# Fitting a minibinder to a bacterial 8-oxo-dGTP diphosphatase

How does a small helical protein hold a surface that is partly oily and partly charged? Our site, on a bacterial 8-oxo-dGTP diphosphatase, mixes both kinds of side chain across helices and loops. Covering nonpolar groups is generally favorable, while polar groups need compensation for the water they lose.

Target sequence: MIAVTAAVILHDGKVLIAQRALDKKLAGKWEFPGGKIEPGETPEACLIREIQEELGVIIEVERFFTETEYHYDTESIKLLAYIARWIDGDFQLAAHSQIQWVTPSELVGYDFAPADVPIVKKLFLTPFPISIKKPSNH

Starting binder: SRYAREMAGYLHLVLNAVLAELEAQGKTYEEKRSLIKARGEEVISQVSDPEARAAMQKVLDFFLEILEFEHN

Structure prediction before any mutation:
């Protein structure tokens, strides 16, 4: 079983979702960005590294959110999802065709990769990570 | 439309607040489902814009679907 990370990146009451590139497996499906944990790497360090590589930004990992297992034909993954915040940098996509900042209510309209669906479901019923009071627009 | 998205988001916040209160009260699944459905339908009934009503209905339907899935 392969350990994979996913970042639930929060900013201004929205969560970041990313669309898989057309030349990748599950092309066009939406996901929470992340990647495989390398030997000797913590899940948090993996997320920070993967998000910088794929999206060009710096995140702070706040806490573990959920884990789920997904079974593909020839392999199984354990997906470890963490709540994170965007703290610096401008988005520069290196691995995805696009990104969207969406409210949790808007998640219903996206076609997610199967392994990410349990994260979506938990987010939808979670008042805490998404119900943080709205920041001021100055 | 922006209004439809805002109203769907509003309903979603209301439903989660209702769920949290009902859980604090120790309500059963059946009570939670019934009360959440009724509250969601009441809020939607106050909205005249067809696009907003449709977007809100999707939120309510998905909320109830997930609530049932988590129970079973």

All structures here are modeled, and the effects on binding are estimates that no experiment has tested. The binder has 72 residues, so every residue numbered above 100 belongs to the target. Each trial mutates the running best and is compared with it.

## Trial 1: F69D

Problem: Identify the predicted impact of F69D on binding strength.

Solution: Predicted strength increases greatly. In binder helix 3, F69 rests against target K121, whereas aspartate forms a salt bridge with it. Charge pairing plausibly explains the gain, which comes although binder H12 loses a hydrogen bond to the S105 backbone. F69D is carried forward.

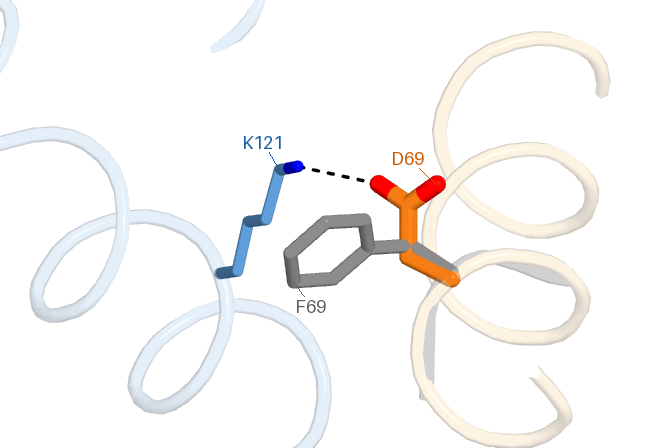
F69D beside target K121, with the old side chain gray, the new one orange and target residues blue. The close-ups each come from a single predicted structure, whose polar contacts are dashed; the discussion ignores those that don't recur across predictions.

## Trial 2: L13Q

Problem: Is modeled binding gained or reduced with L13Q?

Solution: Gained. The helix 1 leucine touches target I130 and I132; glutamine here touches only I132. A polar amide may suit a partly exposed position, but the contacts do not explain the improvement. L13Q joins the running best.

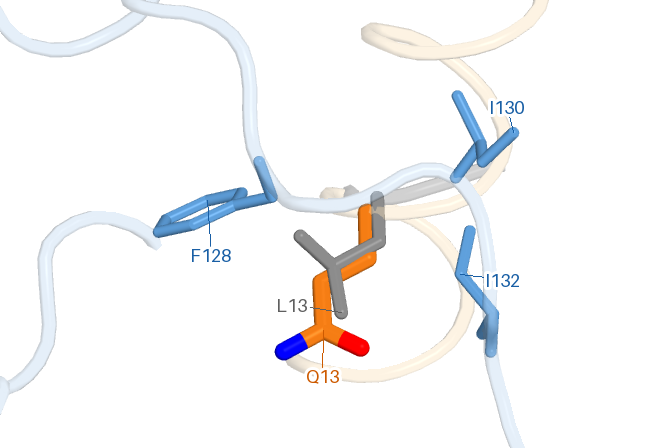
L13Q with target F128, I130 and I132.

## Trial 3: N16Q

Problem: Tell me whether the N16Q variant gains or loses predicted affinity.

Solution: Neither; it is about the same. In helix 1, N16 hydrogen-bonds to the backbone of target F124 and contacts L125. Glutamine keeps that bond, adds one to the T126 backbone, and trades L125 for P127. Elsewhere, binder L19 meets L125, while R5 loses its salt bridge to target E106. These changes may cancel, and N16 stays.

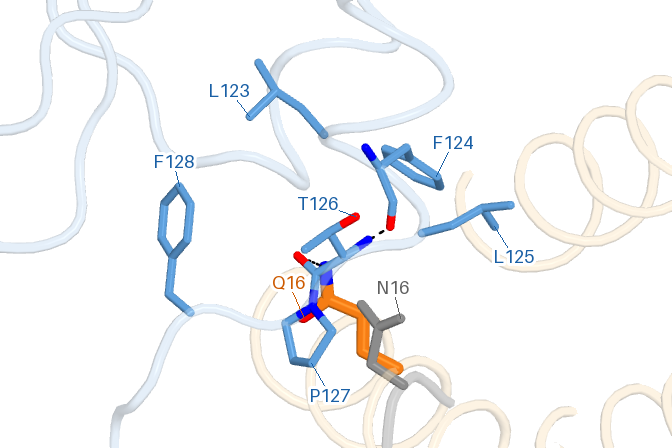
N16Q along target residues L123 to F128.

## Trial 4: Y10I

Problem: Is computed binding worse or better with Y10I?

Solution: Neither; essentially unchanged. From helix 1, Y10 lies along target I132 through P135. Isoleucine finds no lasting partner, and binder Y3 and E6 also lose their loop contacts. This stretch of loop apparently contributes little. Y10 stays.

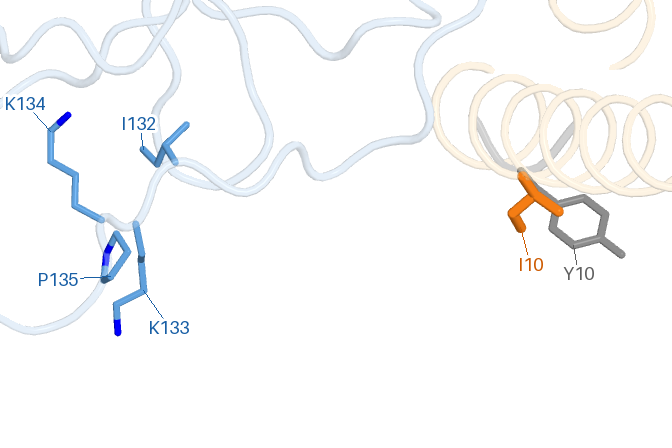
Y10I beside target I132, K133, K134 and P135.

## Trial 5: F63R

Problem: Say whether F63R is expected to raise binding.

Solution: It isn't; predicted binding falls sharply. In helix 3, F63 nestles against target F124 and L125. Arginine retains only F124, and binder N16 also loses L125. New contacts from binder R5, M7 and H12 do not compensate. Placing a charge against this hydrophobic patch is probably costly, and F63 is retained.

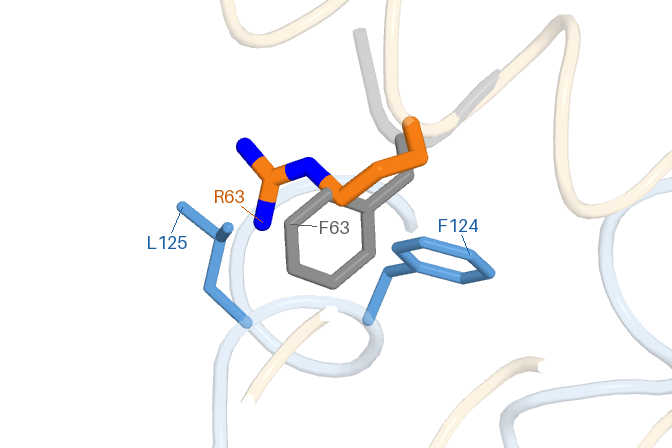
F63R facing target F124 and L125.

## Trial 6: D69F

Problem: Could you tell me whether D69F loses or gains predicted affinity relative to the running best?

Solution: It loses affinity in the model. The restored phenylalanine leans on target K121 but cannot form aspartate's salt bridge, which supports our reading of the first trial. D69 remains.

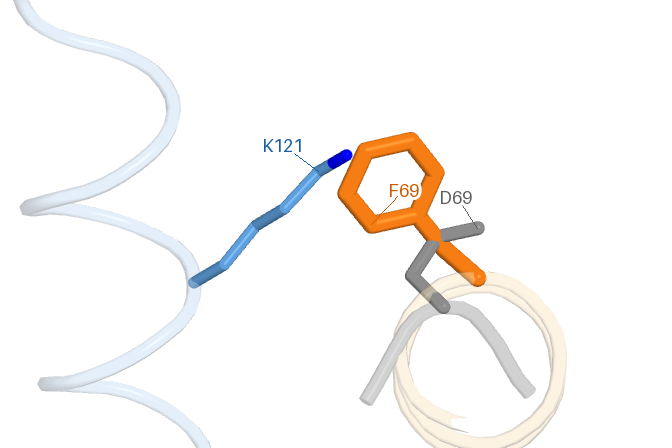
D69F next to target K121.

## Trial 7: I66A

Problem: What impact does I66A have on computed binding strength?

Solution: It increases. In helix 3, I66 contacts target K121, F124 and L125. Alanine gives up F124 but keeps the others, and binder D69 now packs against K121 as well as pairing with its charge. Less bulk may let the helix settle more comfortably. I66A is carried forward.

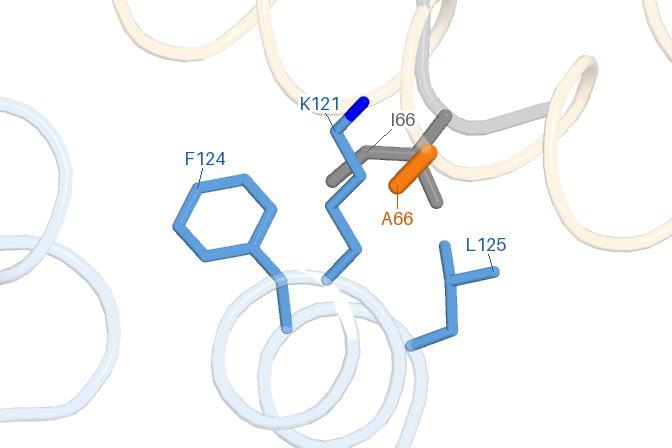
I66A among target K121, F124 and L125.

## Trial 8: A66G

Problem: With A66G, is predicted binding gained or reduced?

Solution: Reduced. Alanine's methyl group sits against target K121 and L125, which glycine only grazes. Glycine also tends to destabilize helices, so lost packing and added flexibility could both matter. A66 stays.

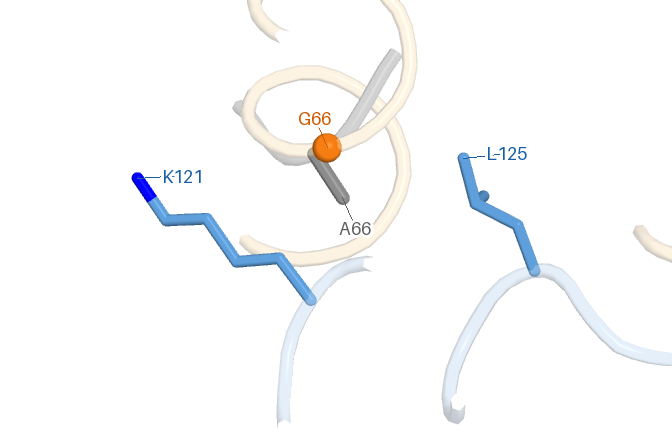
A66G opposite target K121 and L125.

## Trial 9: E6R

Problem: Tell me whether the E6R variant gains or loses modeled affinity.

Solution: Neither; it holds about level. Glutamate and arginine both touch target P135 from helix 1. Proline offers no charge to pair with, which may be why the reversal matters so little. E6 is kept.

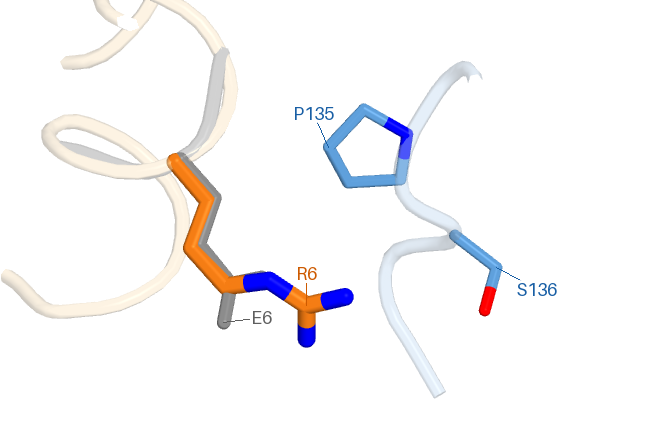
E6R near target P135 and S136.

## Trial 10: D69F

Problem: Now that the binder carries A66, is predicted binding worse or better with D69F?

Solution: Neither; about unchanged. The salt bridge disappears again, but this time phenylalanine reaches target P118 as well as K121, and binder E70 meets target K122. The extra packing, perhaps allowed by the smaller residue at 66, may offset the loss. A mutation's effect can depend on its neighbors. D69 stays.

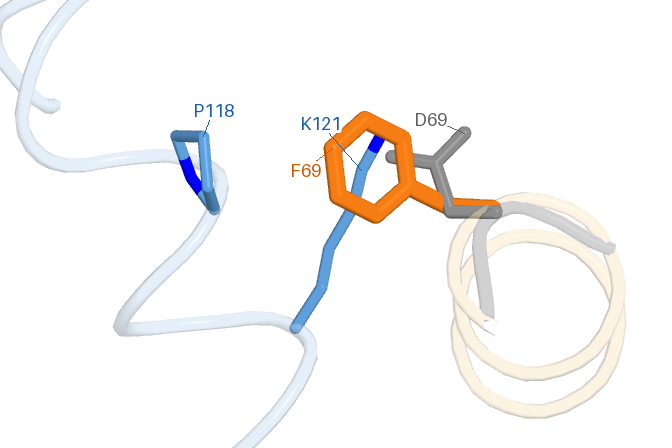
D69F with target P118 and K121.

## Trial 11: H12Y

Problem: Say whether H12Y raises computed binding.

Solution: It doesn't; it lowers it greatly. In helix 1, H12 fits against target P104, S105 and F124 and hydrogen-bonds to the F124 backbone. Tyrosine preserves all of this, though binder N16 loses touch with L125. The larger ring may strain the fit, but the contacts hardly explain so large a drop. H12 remains.

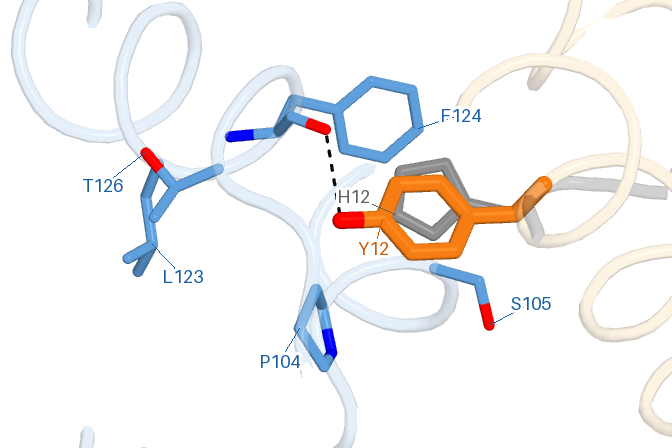
H12Y amid target P104, S105, L123, F124 and T126.

## Trial 12: Y3L

Problem: Please tell me whether Y3L loses or gains predicted affinity against the running best.

Solution: Neither, to any clear degree. Near the start of helix 1, Y3 rests on target S136 and N137. Leucine makes no persistent contact; binder Y10 also loses I132, and N16 loses P127. Again the far end of the loop seems to add little. Y3 stays.

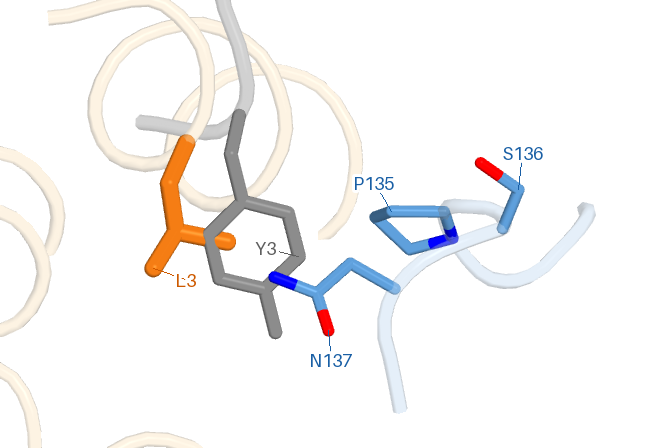
Y3L near target P135, S136 and N137.

## Trial 13: N16H

Problem: Identify the effect of N16H on modeled binding strength.

Solution: It is essentially unaffected. Histidine keeps asparagine's hydrogen bond to the target F124 backbone and its contacts with L125 and P127, while adding T126. Asparagine, glutamine and histidine all make that bond, which may explain their similar showing. N16 is retained.

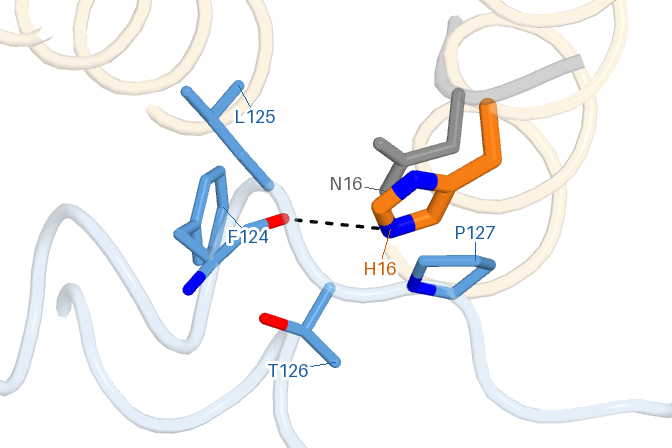
N16H alongside target F124, L125, T126 and P127.

## Trial 14: R5K

Problem: Is computed binding gained or reduced with R5K?

Solution: Neither; it scarcely moves. In helix 1, R5 forms a salt bridge with target E106, which lysine merely brushes. Either this bridge is worth little or a nearby positive charge suffices. R5 stays.

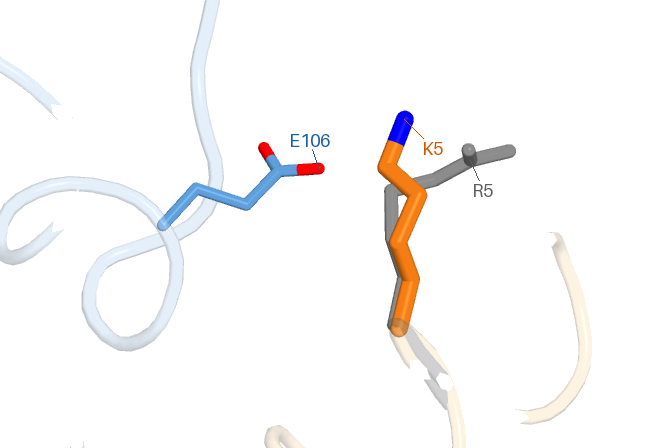
R5K opposite target E106.

## Trial 15: H12N

Problem: Does the H12N variant gain or lose predicted affinity?

Solution: It loses a great deal. Asparagine keeps the backbone hydrogen bond and the contacts with target S105 and F124, but no longer reaches P104. Since tyrosine also keeps that bond and fares badly, histidine's particular size and shape probably matter. H12 is kept.

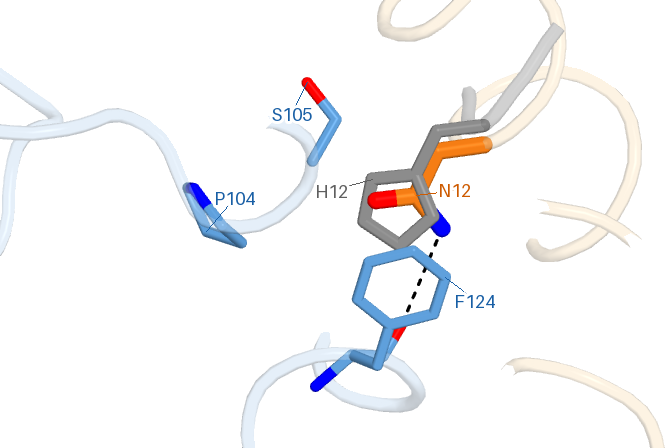
H12N with target P104, S105 and F124.

## Trial 16: Q13N

Problem: Is modeled binding worse or better with Q13N?

Solution: Neither; much the same. In the running best, Q13 touches target I130 and I132, and the shorter asparagine reaches both too. Either amide seems to serve, and Q13 stays.

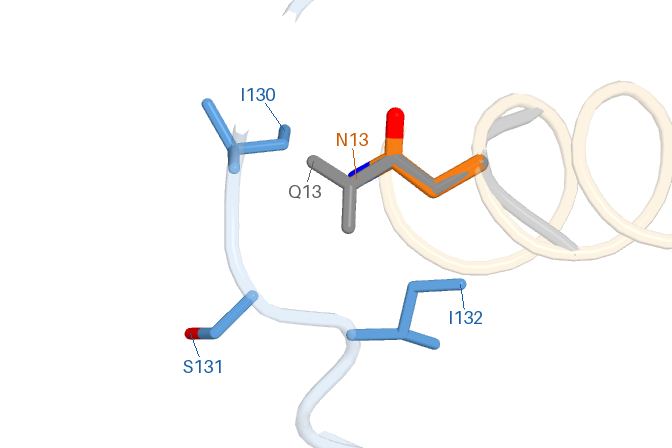
Q13N beside target I130, S131 and I132.

## The resulting design

The overall best carries F69D, L13Q and I66A. It is predicted to bind far better than the starting design, and its interface is modeled with confidence.

Final binder: SRYAREMAGYLHQVLNAVLAELEAQGKTYEEKRSLIKARGEEVISQVSDPEARAAMQKVLDFFLEALEDEHN

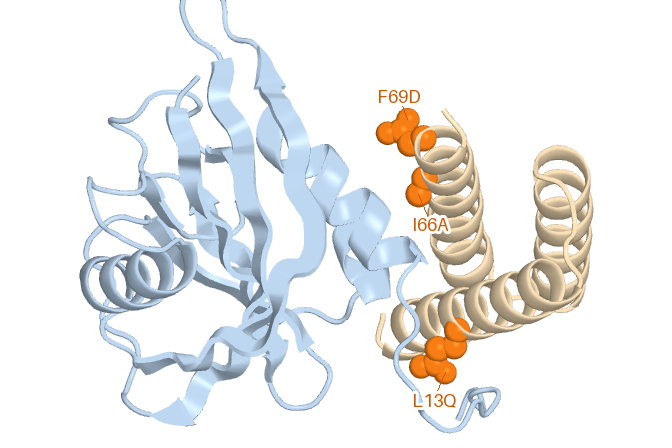
The final complex, with the target pale blue, the binder pale orange and the side chains changed by F69D, L13Q and I66A as orange spheres.

## What this target wants

The predictions favor an interface centered on target F124, L125 and K121. On binder helix 3, they favor hydrophobic phenylalanine over arginine at 63, and alanine over both isoleucine and glycine at 66. Aspartate at 69 pairs with K121, although phenylalanine does about as well once A66 is present. Binder V59 and F62 also cover F124, and E65 forms a salt bridge with K121, but these positions are untested.

On helix 1, the predictions favor histidine at 12 and a polar amide over leucine at 13. Position 16 accepts each tested side chain, all of which donate a hydrogen bond to the F124 backbone. The mutations tried at 3, 5, 6 and 10 make little difference.

Above all, the predictions argue against putting arginine at 63 on the hydrophobic patch, and against replacing H12 on the assumption that keeping its hydrogen bond is enough.